The target is UPF0434 protein ID47_00220, from Alphaproteobacteria.

Target sequence: MDIAVDPKLLEILVCPLTKTTLLYDRQNNRLISEAAGLAYPILKGVPIMLIDEAEIIDETKASELRDLFTTKGDT

Starting minibinder sequence: SNMWKEFVRIFLEKYEQYGDIRILASLVTQLKYMSNDEKLEEELLEVIEKAKNMSPEEVLKEMEKILKKYGWLD

The two are predicted to dock like this:
Amino acid sequence: MDIAVDPKLLEILVCPLTKTTLLYDRQNNRLISEAAGLAYPILKGVPIMLIDEAEIIDETKASELRDLFTTKGDT
Amino acid sequence: SNMWKEFVRIFLEKYEQYGDIRILASLVTQLKYMSNDEKLEEELLEVIEKAKNMSPEEVLKEMEKILKKYGWLD
């Protein structure tokens, strides 16, 4: 039904936020960044590697990254 | 290796097929990571910004021109 992502892409693509490798979630047709707690959608076999298009799948991981990048005014 | 030229070609072919600008934006995010060339990124993003006023064929020609200029296509 869904167009599968080209396996060659899976070897190359990285999470644009964490620069880590991705896992292919075949059940939901997404690429998962475990480090970021994000899932990037796949559109017609093409991973959409845009943070604004990603779904939060691990609120703890996503929150931790937000905290690491939100350092202003911490006292 | 030439894996990155093939990667670039796959994204361009999918954009030609589907016309979704998010495909090209995704290519740029990956090239930003892999290249140390802010000018390449700037030129590619400028094409994406102007794409709403261009045909998909025109967008592809401009993207290919820039990518060849910087060595990401043959």

Every structure and binding outcome here is a computer prediction, and none is measured.

What does F11Y, in the binder's first helix, do to the starting design?

Computed binding goes up, and this mutant becomes the reference, the design that later mutants are built on and compared with. F11 rests against the target's L9, L13 and V46. Tyrosine keeps L9 and V46, gives up L13 and adds a hydrogen bond to the backbone of target P47. Since the side chains differ only by a hydroxyl, that bond is the likely source of the gain.

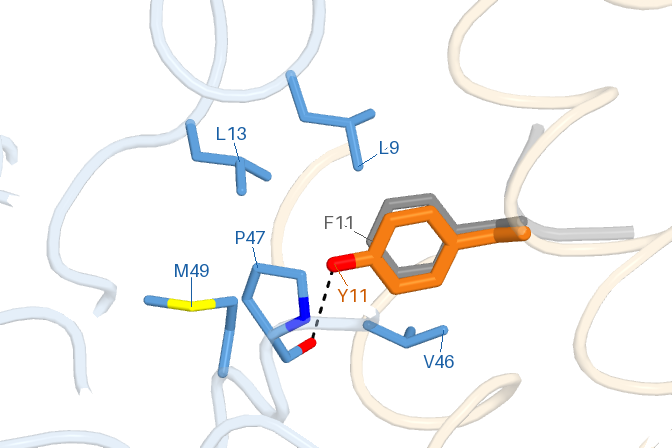
F11Y near target L9, L13, V46 and P47, with the old side chain in gray, the new one in orange and target residues in blue. Only one of the repeated predictions is pictured each time, with dashes for its possible hydrogen bonds; the text counts only contacts that most of the models share.

How does S26V, in the second helix, compare?

It is far inferior by the score. S26 lies against target I48 and M49 and hydrogen-bonds to the M49 backbone. Valine, branched and lacking a hydroxyl, loses that bond and meets target P16 and L50 instead. The binder's I10 and Y11 also lose contact with target L9, so the disturbance appears to reach the first helix.

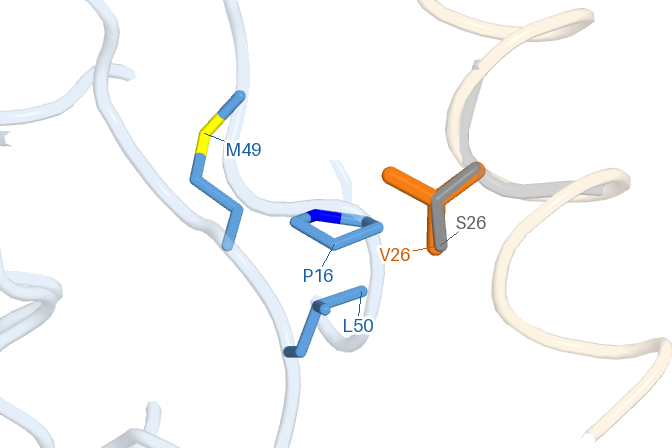
S26V with target P16, M49 and L50, the old binder overlaid on the new pose.

What happens with A25K, one position earlier?

Computed binding is essentially unchanged, and the reference keeps its alanine. Both side chains touch target L50, so the extra length and positive charge of lysine find no new partner.

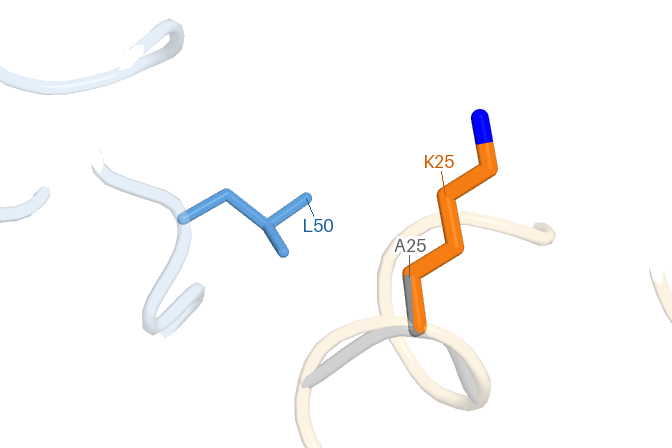
A25K beside target L50.

What is the effect of S26N, which trades a hydroxyl for an amide?

The predicted effect is strongly negative. This mutant cannot be placed reliably on the target, so there are no new contacts to compare with those serine makes to target I48 and M49. Asparagine can form hydrogen bonds too, which suggests that polarity alone is not enough here.

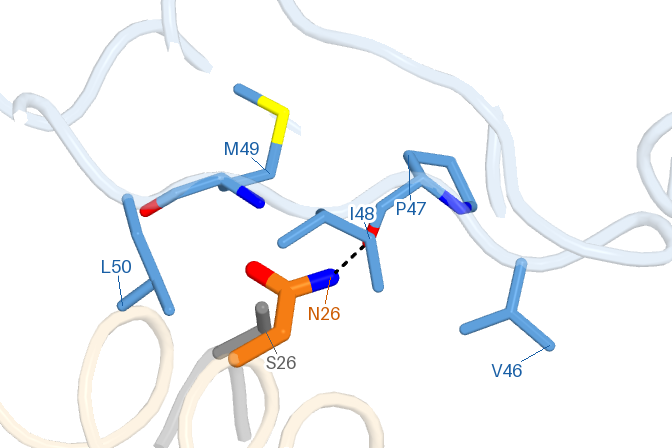
S26N with target residues V46 through L50.

How does Q30A, a turn further along the second helix, fare?

Computed binding goes down sharply. Q30 leans on target L13 and hydrogen-bonds to the backbone of target V14, whereas alanine holds no consistent contact with the target. A methyl group is presumably too short to span the gap, and it has nothing to offer an exposed polar backbone group.

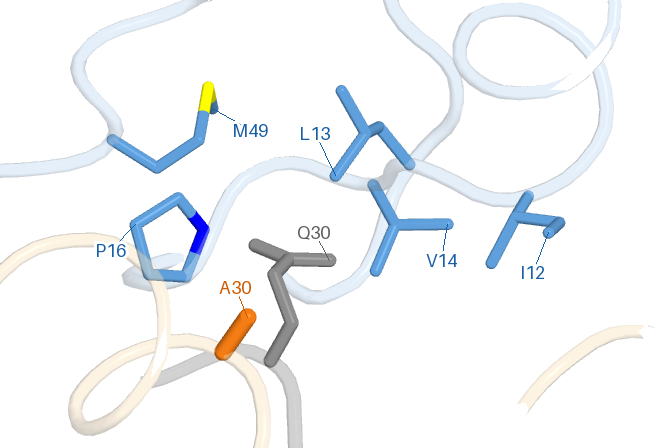
Q30A with target L13, V14 and M49.

And Q30R, with a longer, charged side chain?

This substitution is expected to hurt a great deal. Arginine hydrogen-bonds to the backbone of target I12 in place of glutamine's contacts with L13 and V14. Nearby, binder S26 gains a bond to the target's P47 backbone but stops packing against M49, and binder R22 loses target L50. The new bonds apparently do not repay the loss of the original fit, and Q30 stays.

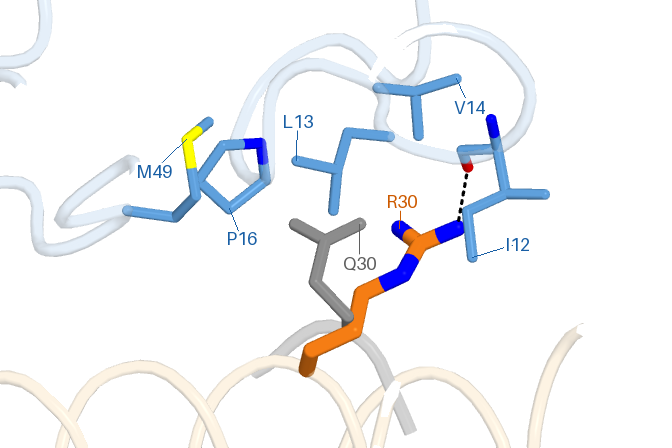
Q30R with target I12, L13, V14 and M49.

What does R22Q do near the start of the second helix?

The mutant scores as much inferior to the reference. R22 lies along target I48, L50 and E53 and forms a salt bridge with E53. Glutamine keeps I48 and hydrogen-bonds to E53, but the charge pairing and the L50 contact are gone. Arginine probably suits this spot because its long stem covers nonpolar residues while its tip meets an acid.

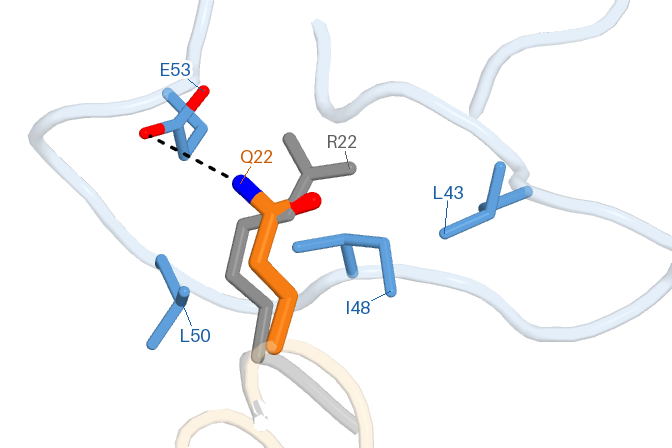
R22Q with target I48, L50 and E53.

What about M3W, at the beginning of the first helix?

Computed binding goes down. In the reference, M3 touches target E11 and I12, while tryptophan touches only I12. The flexible methionine may follow this part of the target's surface more closely than a broad, rigid ring can.

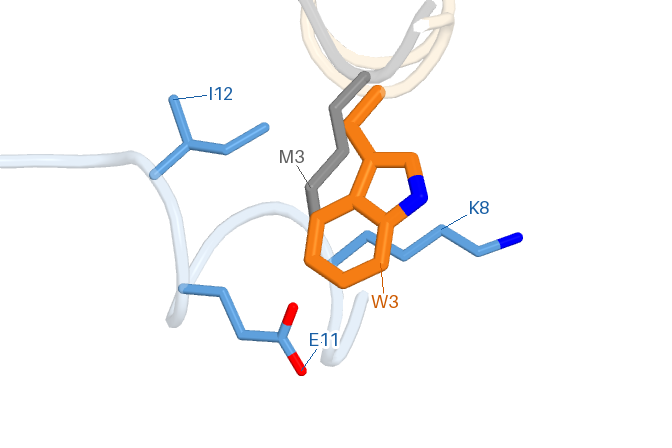
M3W with target K8, E11 and I12.

How does the aliphatic side chain of Y11L compare with tyrosine?

Its predicted effect is large and negative. Leucine only grazes target L9 and V46 and makes no bond to the P47 backbone, and binder S26 loses its contact with target I48. Being hydrophobic seems insufficient at position 11, where the ring's reach and the hydroxyl probably both count.

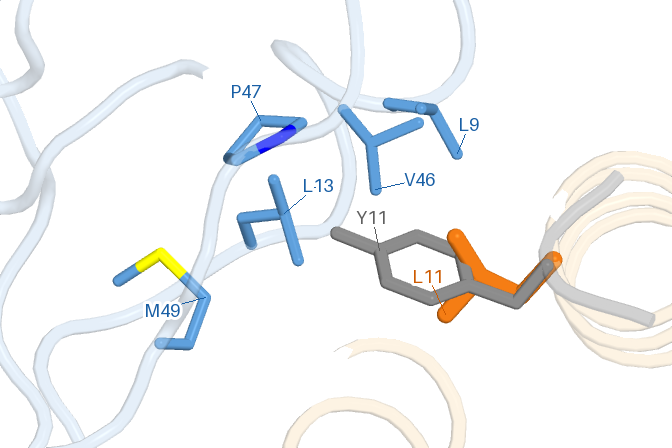
Y11L with target L9, V46 and P47.

What comes of placing a large ring in the second helix with A25W?

It is expected neither to help nor to hurt, so it is not carried forward. Tryptophan contacts target L50, just as alanine and lysine do. That such different side chains fare alike suggests position 25 sits at the rim of the interface, with room to spare.

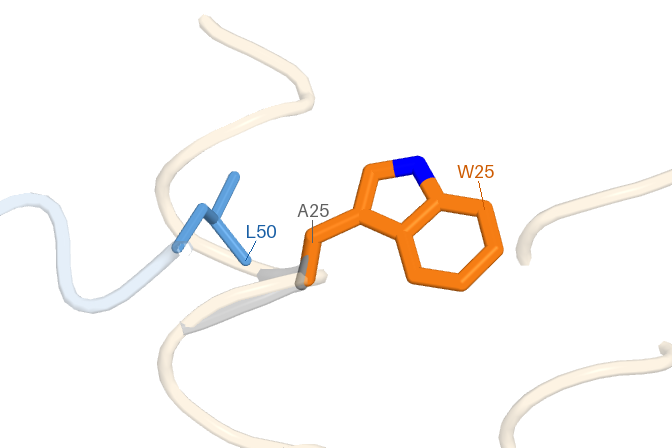
A25W beside target L50.

What comes of removing a ring further along that helix, with Y33A?

The predicted effect is positive, and the reference now carries F11Y+Y33A. Y33 lies against target V14 and K19, both of which alanine merely brushes. The contacts do not explain the gain. One possibility is that the bulky ring hinders the seating of the rest of the helix.

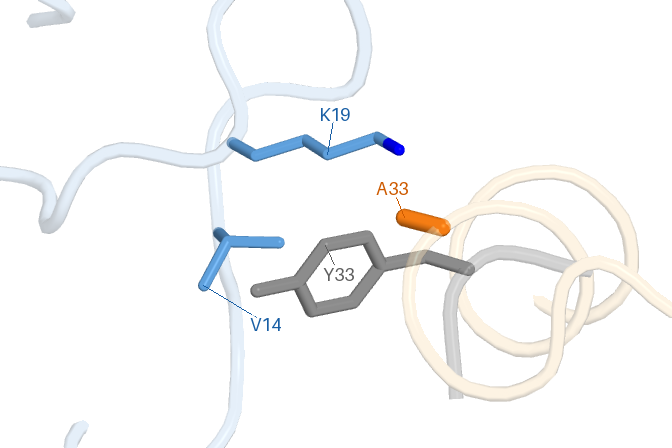
Y33A with target V14 and K19.

How does this reference respond to Y18Q, at the end of the first helix?

Computed binding goes down steeply. Y18 rests on target K44, but glutamine makes only glancing contact with target E53, and the binder shifts position. At the helix's other end, binder M3 trades target I12 for D6 and L9, and binder W4 picks up L9 as binder F7 loses it. The salt bridge from binder E6 to target K8 also breaks. The tyrosine ring, lying against the lysine, may therefore help hold the whole helix in register.

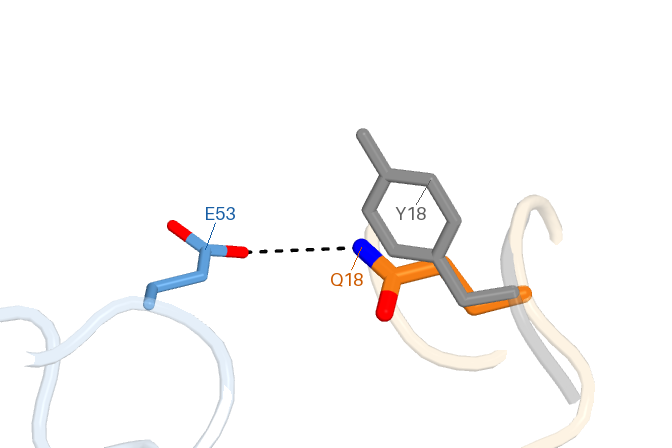
Y18Q with target E53, the old binder overlaid on the new pose.

What does an aromatic side chain do at position 26, in S26F?

By the score, it is greatly inferior to serine. Phenylalanine contacts target L13, M49 and L50, but gives up I48 and the bond to the M49 backbone. Its neighbors suffer too: binder T29 loses its own bond to that backbone, and binder Q30 loses both its bond to target V14 and its packing against M49. The ring probably props the helix away from the target's main chain.

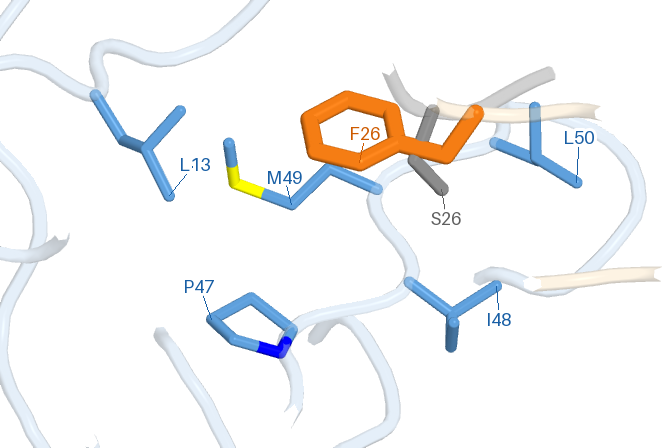
S26F with target L13, I48, M49 and L50.

What follows from Y11G, which leaves no side chain at that position?

The substitution is expected to hurt badly. Tyrosine's contacts with target L9, V46 and P47 vanish, and glycine forms no lasting ones of its own. Binder S26 picks up a hydrogen bond to the P47 backbone, evidently without making up the difference. Glycine may also make the first helix less stable.

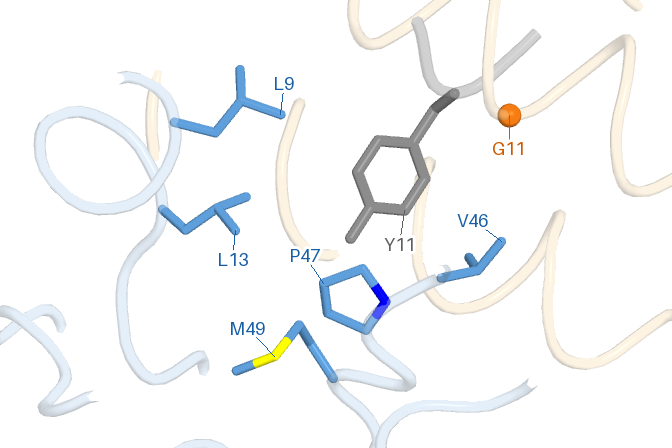
Y11G with target L9, V46 and P47.

How does the acidic substitution S26E turn out?

Computed binding goes down by a wide margin. Glutamate itself looks well placed, keeping target I48 and M49 and the M49 backbone bond while adding P47. However, binder T29 loses its bond to M49, and binder Q30 no longer rests against that residue. The longer side chain may displace its neighbors, and burying a charge among nonpolar residues is likely to be costly.

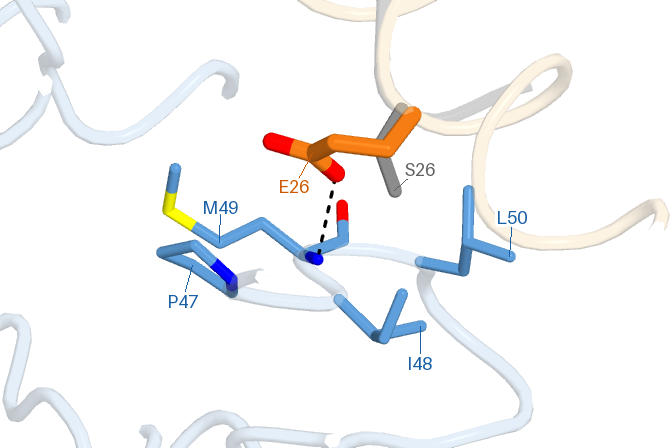
S26E with target P47, I48, M49 and L50.

What does R22Q do now that the reference includes Y33A?

The predicted effect is again strongly negative. This time glutamine retains both target I48 and L50, along with a hydrogen bond to E53. Because the outcome is similar with or without the L50 contact, the missing salt bridge and packing with E53 offer the better explanation for both mutants.

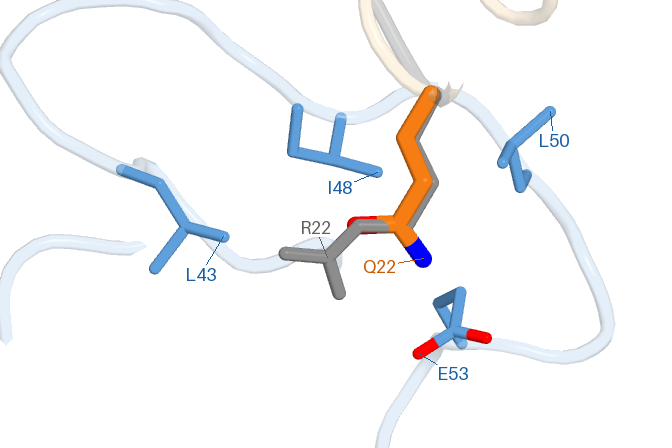
R22Q with target L43, I48, L50 and E53.

What happens when Y11F restores the starting residue in the first helix?

This mutant is inferior by the score, so tyrosine stays. Phenylalanine touches target L9 and L13, without the V46 contact or the P47 backbone bond. The hydroxyl thus appears useful whether position 33 holds tyrosine or alanine. The setback is milder than those from leucine and glycine, which suggests that the ring has value of its own.

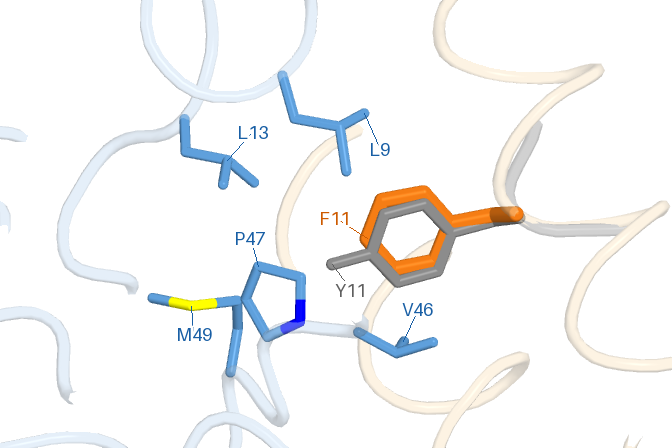
Y11F with target L9, L13, V46 and P47.

And S26A, which removes only serine's hydroxyl?

It is expected to hurt severely. Alanine touches target I48 and L50 but has no bond to the M49 backbone. Binder T29 and Q30 also lose their hold on M49, and binder R22 loses I48. New contacts from binder I10, K14 and T29, to target D6, the K44 backbone and P16 respectively, do not compensate. Bulk cannot be blamed here, so taken together the position 26 mutants suggest a need for both small size and a hydrogen-bonding group.

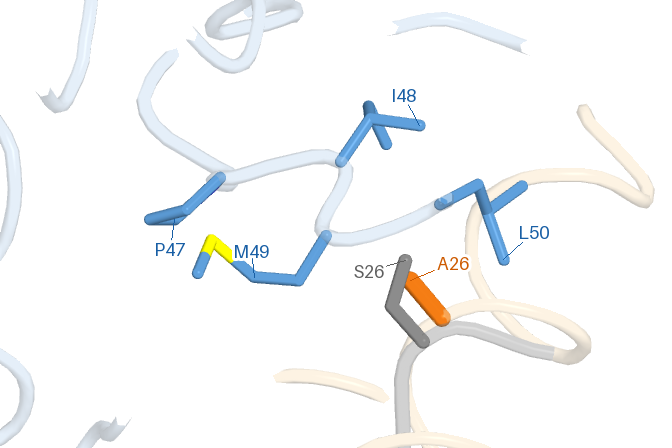
S26A with target P47, I48, M49 and L50.

Which design comes out best overall?

It is F11Y+Y33A, whose computed binding is far superior to that of the starting design and whose interface is predicted with confidence.

Final sequence: SNMWKEFVRIYLEKYEQYGDIRILASLVTQLKAMSNDEKLEEELLEVIEKAKNMSPEEVLKEMEKILKKYGWLD

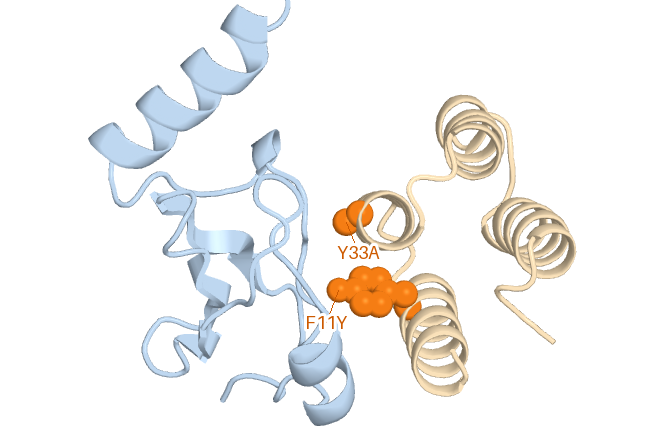
The whole final complex, with the target in pale blue, the binder in pale orange and the side chains of F11Y+Y33A as orange spheres.

What does this target want from a binder?

The predictions favor a binder that covers the target's nonpolar side chains while hydrogen-bonding to the backbone of its loops. On the binder, that means tyrosine at 11, reaching target L9, V46 and the P47 backbone; serine at 26, bonding to the target's M49 backbone alongside binder T29; and glutamine at 30, bonding to the target's V14 backbone. They also favor arginine at 22 to pair with target E53, tyrosine at 18 against target K44, and methionine over tryptophan at 3, beside target I12. Binder W4, F7 and I10 cover the target's patch of L9, I12 and L13, and binder E6 pairs with target K8, though no mutant tests these positions.

Binder position 25 accepts lysine or tryptophan with no predicted benefit, and at 33 alanine is preferred to tyrosine despite touching the target less. The predictions argue against shrinking Y11, exchanging Y18 or R22 for glutamine, and swapping Q30 for alanine or arginine. They argue most consistently against replacing S26, where smaller, branched, amide, aromatic and acidic side chains all bring computed binding far down.